# Editing a minibinder against Endonuclease VII

The target is Endonuclease VII, a DNA-cleaving enzyme, and the sequence shown may be one domain of it. The binder is a helical protein of 72 residues.

Target sequence: MSDAAKGNPGYRSQDKGHKRKPCIDCVAESEINGTPLPRRKAPYPGPRCHTHSRLKKNQRRDMTREQRWERVYSISADQYWAIYEAQNGCCAICQKSKGLSKKLSVDHDHSCCSGPTSCGNCVRSLLCTMCNRFLGHIGDSVEAAQRMVDYLVDPPGRRVLDNWED

Starting binder: MSRFERLLERFVRRLLRRLALGMSPYYAYHLLKEELEERAKGGSSSEQREYAEVARELRAIKREYLRIRASQ

Co-folded model of the target and the binder:
Amino acid sequence: MSDAAKGNPGYRSQDKGHKRKPCIDCVAESEINGTPLPRRKAPYPGPRCHTHSRLKKNQRRDMTREQRWERVYSISADQYWAIYEAQNGCCAICQKSKGLSKKLSVDHDHSCCSGPTSCGNCVRSLLCTMCNRFLGHIGDSVEAAQRMVDYLVDPPGRRVLDNWED
Amino acid sequence: MSRFERLLERFVRRLLRRLALGMSPYYAYHLLKEELEERAKGGSSSEQREYAEVARELRAIKREYLRIRASQ
Repeated sequence: MSDAAKGNPGYRSQDKGHKRKPCIDCVAESEINGTPLPRRKAPYPGPRCHTHSRLKKNQRRDMTREQRWERVYSISADQYWAIYEAQNGCCAICQKSKGLSKKLSVDHDHSCCSGPTSCGNCVRSLLCTMCNRFLGHIGDSVEAAQRMVDYLVDPPGRRVLDNWED
Repeated sequence: MSRFERLLERFVRRLLRRLALGMSPYYAYHLLKEELEERAKGGSSSEQREYAEVARELRAIKREYLRIRASQ
């Protein structure tokens, strides 16, 4: 009936003599699991459906990220994820960010390795971007962190306001 | 099959699939443990015990997987 599909780039008509190929990973899973092949087909011209294309892209990104951890921070992927599990799957400081979209950063003691690269022995934990920048703001300083505790316990502005004269 | 055995089988299958796809055993376990903990929040004492037992079995499988991998 409609021939709109013929002139549309990126669309593959189911007209006579032409069919889109199934997703290669769906076929493999169907054969291994003994399940029916899913109805969704691979986008033209790619070999994978959207789901498996996303999975493959994520897998490649994960491997590149893991190689960087080893190169920059001298920790393996197993060590990274073991730390993540030990931190209950969130930033060690704020205990809120899970690093789902942007993975948690590897933090290290800059008094040991002053630059962005770690020998591995000075790795501390995994932090979100916000908490990592916050440590930088306070100079990675225990004394500065203690001043923040003191501030919250006894803010000097409260002393001024509690003693305010008319 | 009991409710517990069906639950255990589902989560074990999910763990093994993630390992086969190359996900870190530590991360794969953590995600499933977190899901089990979330399910437990609304459950009876019996259900909470079942979810905790499933999590323990997944942890044991993670540890055995790591042991076997290290021996290769």

The site centers on a target helix bearing aromatic W81 and Y84 between acidic D78 and E85, followed by a loop containing N88 and G89. The binder's second helix lies against this surface, while its third supplies two salt bridges. All structures and binding outcomes here are computed, not measured. Each variant is made from the current lead, the best design so far, and compared with it.

## L21->M

Binder L21, in helix 1, grazes target Q59. The variant's predicted binding parallels the starting design's, so the edit is not kept. Methionine finds no steady partner, suggesting that this marginal contact matters little here.

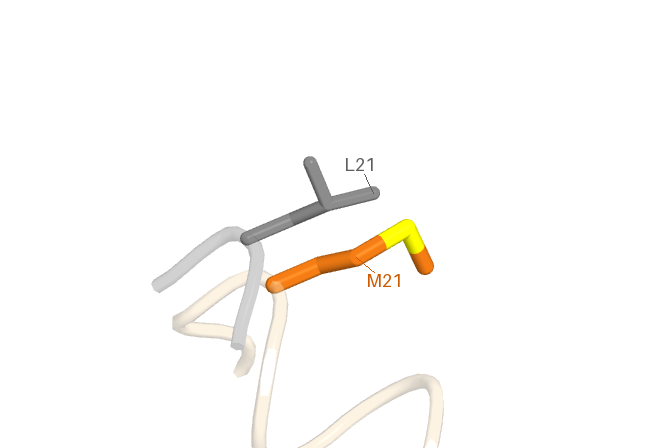
L21->M with no target residue near enough to draw; close-ups show old side chains gray, new ones orange and target residues blue. Dashes in these pictures mark polar contacts in a single prediction; a bond that most other predictions lack is treated as absent in the text.

## Y26->R + K62->Q

Binder Y26, in helix 2, rests on target D78, W81 and A82, while K62 in helix 3 pairs with target E85. The edits are predicted to leave a poorer binder, with no reliable placement on the target. Losing the ring, the salt bridge or both could be responsible.

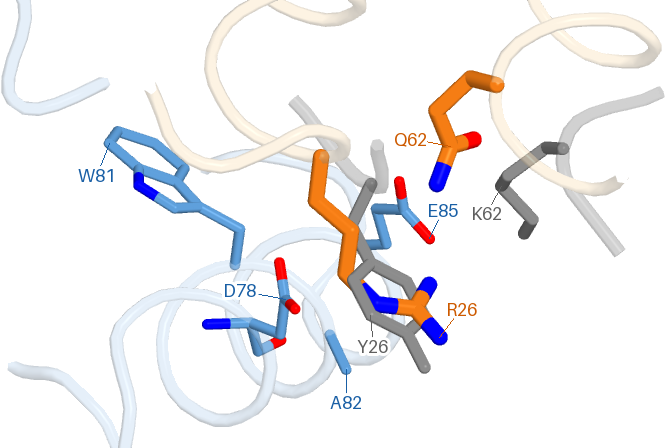
Y26->R + K62->Q with target D78, W81, A82 and E85.

## K62->Y + R69->A

Binder K62 and R69 form helix 3's salt bridges to target E85 and D78. The variant is predicted to be strongly affinity-lowering and has no dependable binding geometry. Removing both positive charges probably unmoors this helix, though their separate contributions are unknown.

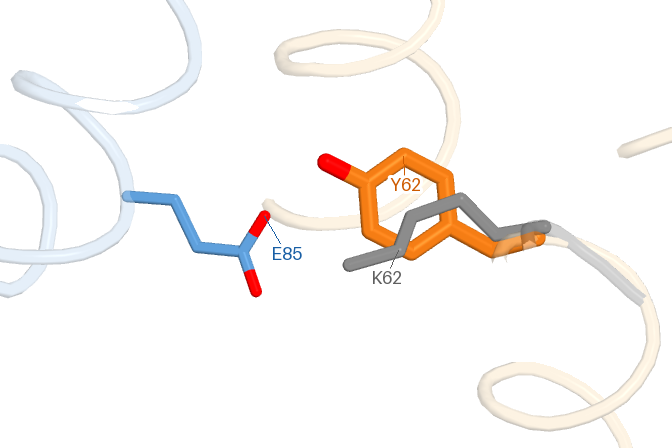
K62->Y with target E85, the variant overlaid on the earlier pose.

## Y27->M

Binder Y27, in helix 2, lies against target W81 and Y84. The edit is a predicted loss for binding, and the binder's position becomes uncertain. Methionine may give up the ring's broad packing without offering anything in return.

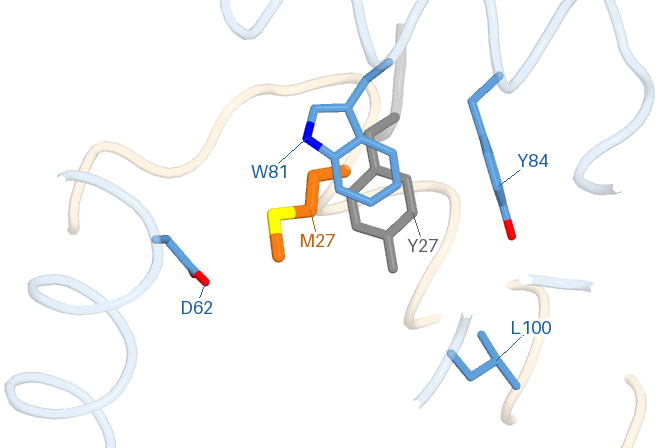
Y27->M with target D62, W81, Y84 and L100.

## H30->F

Binder H30, in helix 2, touches target Y84, N88 and G89. The variant looks like a better binder in the prediction and becomes the lead. Phenylalanine keeps those neighbors and adds target E85, so a larger nonpolar ring probably fits better. The pose shifts: binder S24 gains a hydrogen bond to target D78, and binder E34 loses its salt bridge to target K98.

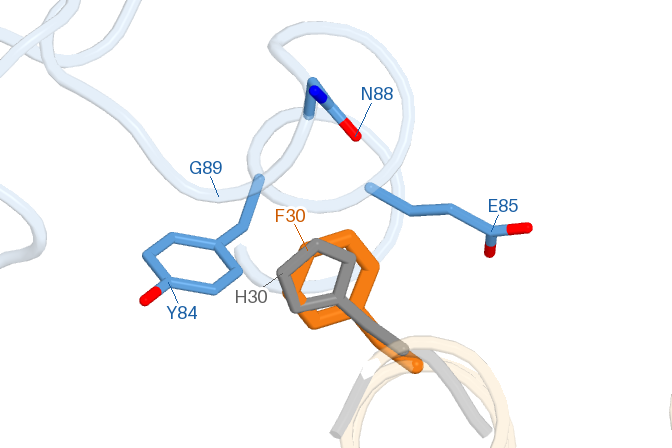
H30->F with target Y84, E85, N88 and G89.

## Y27->K

This edit also replaces the binder tyrosine lying on target W81 and Y84. It is a predicted improvement and is carried forward. Lysine still contacts W81 and forms a salt bridge with target D62, which plausibly supplies the compensation methionine could not. Binder R17 also gains contacts with target E29 and H52.

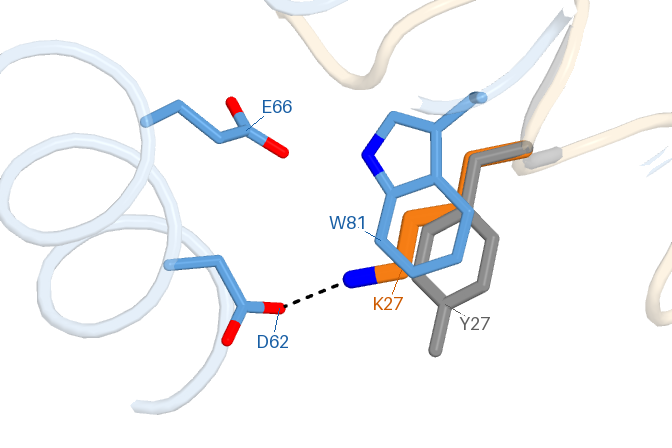
Y27->K with target D62, E66 and W81, the old binder overlaid on the new pose.

## Y26->R

Here the binder ring covering target D78, W81 and A82 is replaced alone. The variant underperforms the current lead in predicted binding. Arginine gains a salt bridge to target E85 but leaves D78, while binder Y29 loses target E85 and binder F30 loses target N88. The new charge pair apparently cannot repay the disturbed packing.

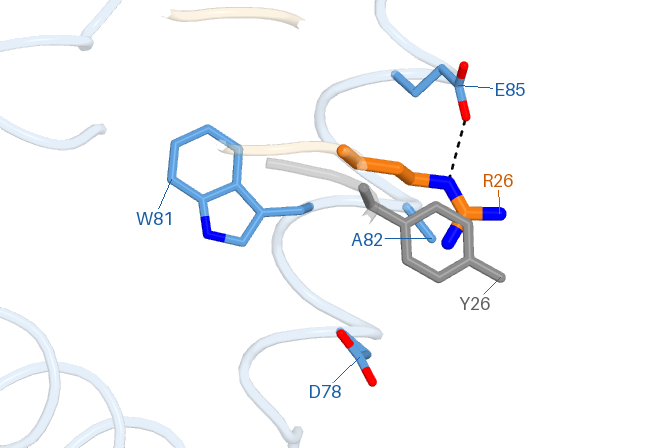
Y26->R with target D78, W81, A82 and E85.

## R3->F + R17->E + E34->Y + I68->R

Binder R17, in helix 1, touches target E29, H52 and L55, forming a salt bridge with E29. Binder E34, in helix 2, again pairs with target K98, while R3 and I68 have no steady target partners. Together the edits are predicted to make a better binder, and all four are kept.

Binder Y34 lies against target Y84, G89, K98 and L100 and hydrogen-bonds to the backbone of N88 and G89. That may outweigh the lost salt bridges and the like charges now meeting at binder E17 and target E29, but no edit is isolated.

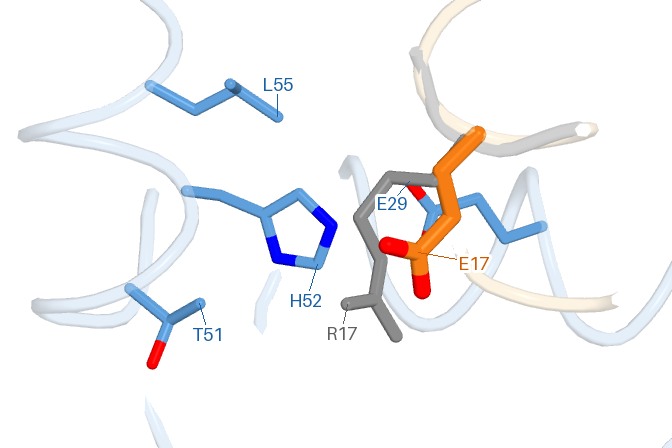
R17->E with target E29, T51, H52 and L55.

## R13->T + E17->H + M23->Q + K27->R

Binder R13 and E17 sit near like charges, target R40 and E29 respectively. Binder loop residue M23 brushes target Q59, and K27 contacts target D62 and W81. The variant is predicted to be affinity-lowering.

Binder T13, H17 and Q23 hydrogen-bond to target N33, E29 and Q59 respectively. Binder R27 keeps the salt bridge but approaches positive target K103, and binder Y34 loses its backbone hydrogen bonds and its contact with target Y84. Gains at the edge may not cover losses at the center.

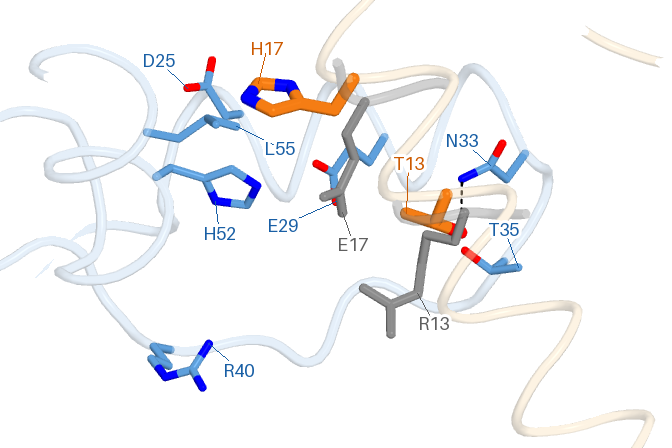
E17->H + R13->T with target D25, E29, N33, T35, R40, H52 and L55.

## Y26->R

Binder Y26 still covers target D78, W81 and A82 in the current lead. This time the edit is a large predicted loss. Arginine again pairs with target E85, the same Y29 and F30 contacts disappear, and binder Y34 loses its bond to target N88. The repetition suggests that tyrosine helps seat the whole helix.

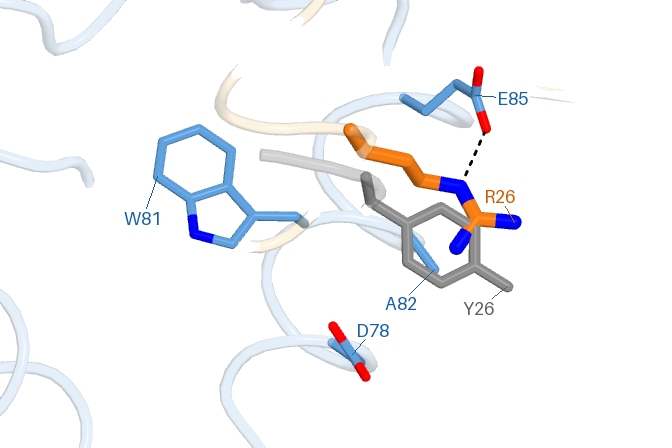
Y26->R with target D78, W81, A82 and E85.

## R18->D + K27->V

Binder R18, in helix 1, lightly touches target L55, and K27 contacts target D62 and W81. The variant looks like a much worse binder in the prediction, with no settled pose. Valine cannot form the salt bridge, but the charge reversal at 18 may also contribute.

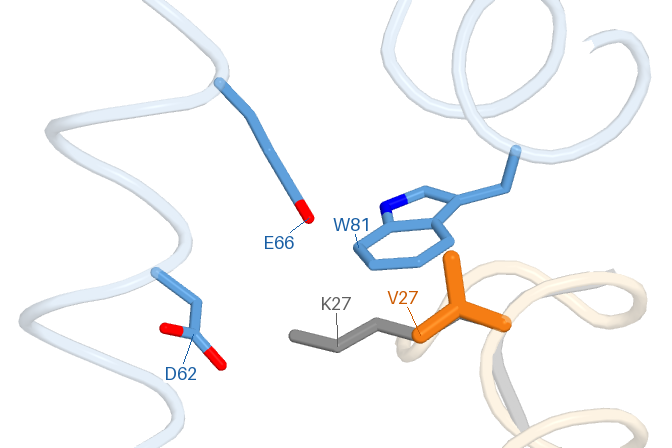
K27->V with target D62, E66 and W81, the variant overlaid on the earlier pose.

## E17->S + Y26->F + K27->D + F30->Y

Binder E17 touches target E29, while Y26, K27 and F30 line the central target helix and K27 pairs with target D62. The result is a large predicted regression, without a trustworthy pose. Aspartate facing D62 could be repulsive, though any of the four edits may share the blame.

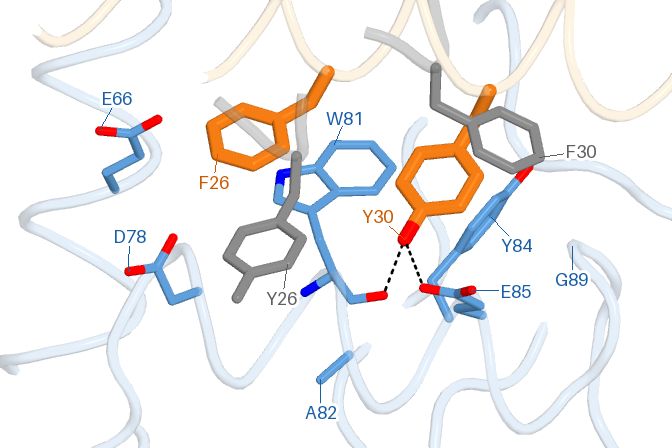
F30->Y + Y26->F with target E66, D78, W81, A82, Y84, E85 and G89.

## R18->H

Binder R18 makes only glancing contact with target L55. The variant's predicted binding falls far below the current lead's. Histidine has no steady partner, and binder L21 and Y29 lose target L55 and E85 respectively. Arginine's length or charge may matter, but the contacts do not explain so large an effect.

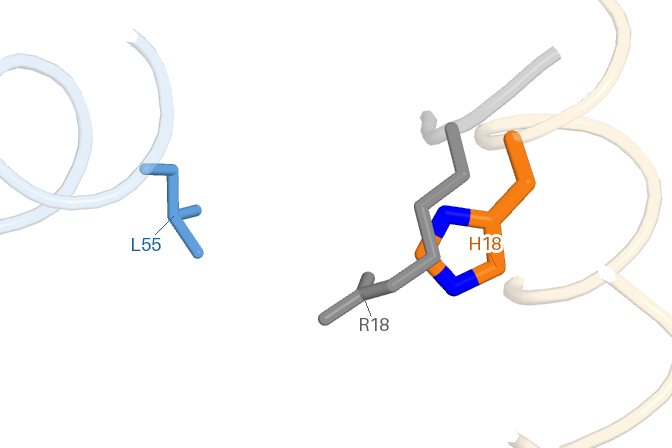
R18->H with target L55.

## L16->I

Binder L16, in helix 1, rests on target N33. The edit is predicted to leave binding essentially unchanged and is not kept. Isoleucine adds target I32, and binder L21 picks up target K56, so extra peripheral contact need not help.

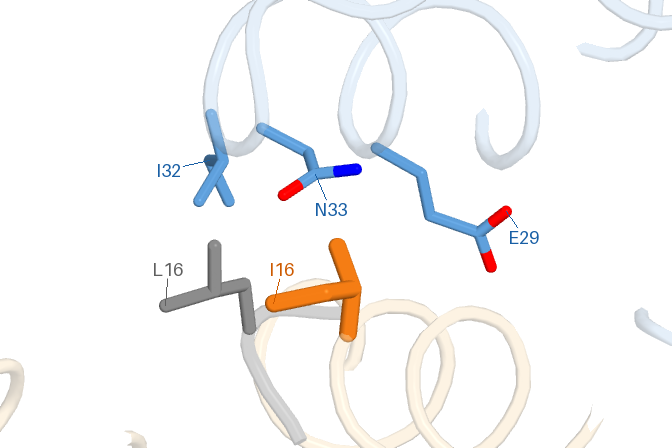
L16->I with target E29, I32 and N33.

## S46->E + I61->M

Binder S46 and I61 lie in helix 3, neither steadily touching the target. The variant is predicted to be affinity-enhancing and becomes the lead. The new side chains also lack steady partners, although binder M23 now packs against target Q59. Any effect is probably indirect, and the contacts leave it largely unexplained.

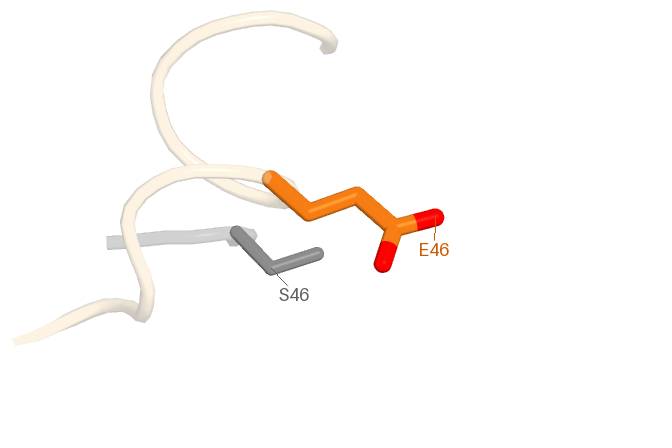
S46->E, with no target residue near enough to draw.

## F30->Y

Binder F30 nestles among target Y84, E85, N88 and G89. The edit is a large predicted loss for binding. Tyrosine keeps those neighbors and hydrogen-bonds to the backbone of N88 and G89, but binder Y34 loses its N88 bond and binder S24 leaves target W81. The added hydroxyl may compete with Y34 for the same loop.

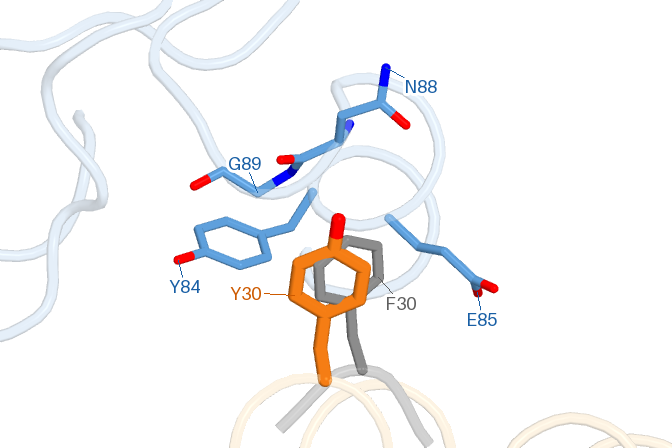
F30->Y with target Y84, E85, N88 and G89.

## R10->V + M23->E + F30->A + Y34->M

Binder R10 has no steady target partner, M23 rests on target Q59, and F30 and Y34 engage the target loop at N88 and G89. The variant looks like a far weaker binder in the prediction. Binder A30 no longer reaches the loop, M34 lacks the backbone hydrogen bonds, and E23 only skims Q59. Losing both rings is a likely cause, and new salt bridges to target E85 and K98 do not rescue the design.

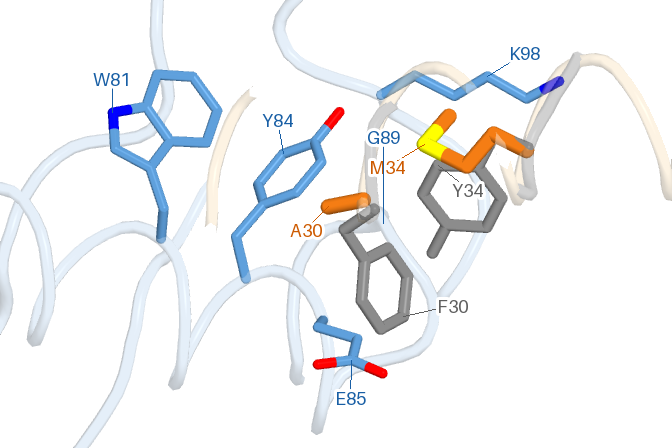
Y34->M + F30->A with target W81, Y84, E85, G89 and K98, the old binder overlaid on the new pose.

## L21->K

In the current lead, binder L21 packs against target L55. The edit is a predicted regression. Lysine makes no steady contact, and binder E17 and R18 lose target E29 and L55 respectively. Since methionine was tolerated in the starting design, this position may prefer nonpolar character.

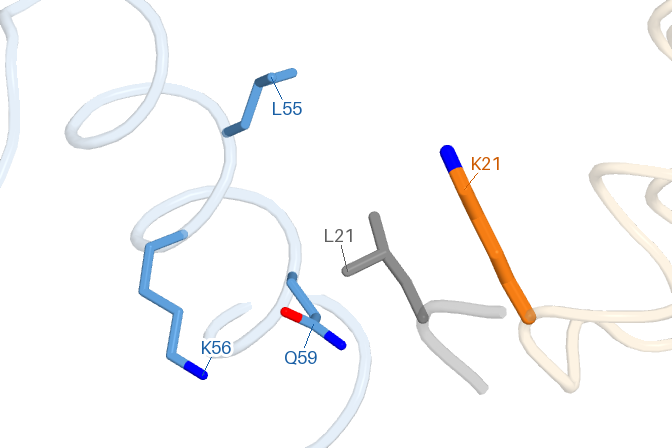
L21->K with target L55, K56 and Q59.

## What this target wants

The best design carries R3->F + R17->E + Y27->K + H30->F + E34->Y + S46->E + I61->M + I68->R. Its predicted binding is far better than the starting design's, with a confidently modelled interface.

Final binder: MSFFERLLERFVRRLLERLALGMSPYKAYFLLKYELEERAKGGSSEEQREYAEVARELRAMKREYLRRRASQ

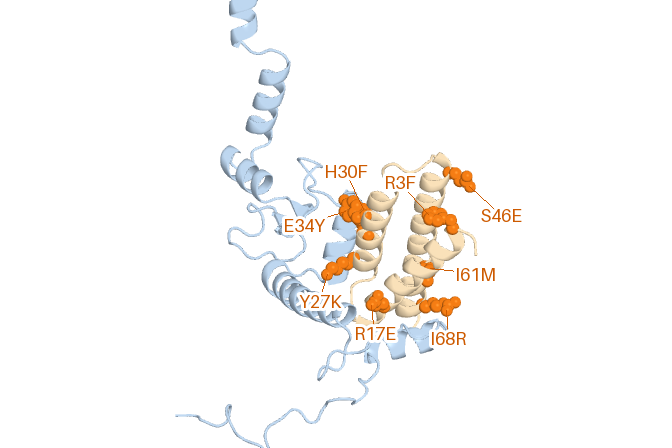
The final complex, with the target pale blue, the binder pale orange and side chains that differ from the start as orange spheres.

The predictions favor an interface carried by binder helix 2. They favor tyrosine at 26 over target D78, W81 and A82, and lysine at 27 running past target W81 to D62. Position 30 suits phenylalanine against target Y84 and the adjoining loop. Tyrosine at 34 can then bond to that loop's backbone, although its benefit was never isolated.

Around this core, the predictions favor keeping positive side chains in helix 3, where binder R59 and K62 pair with target E85 and binder R69 with target D78. In helix 1, they favor arginine at 18 and a nonpolar residue at 21, both beside target L55.

They disfavor arginine at 26, methionine at 27, tyrosine at 30, histidine at 18, lysine at 21, and removing the charges at 62 and 69 together. A new hydrogen bond or salt bridge is a poor predicted trade when it disturbs the packing of helix 2.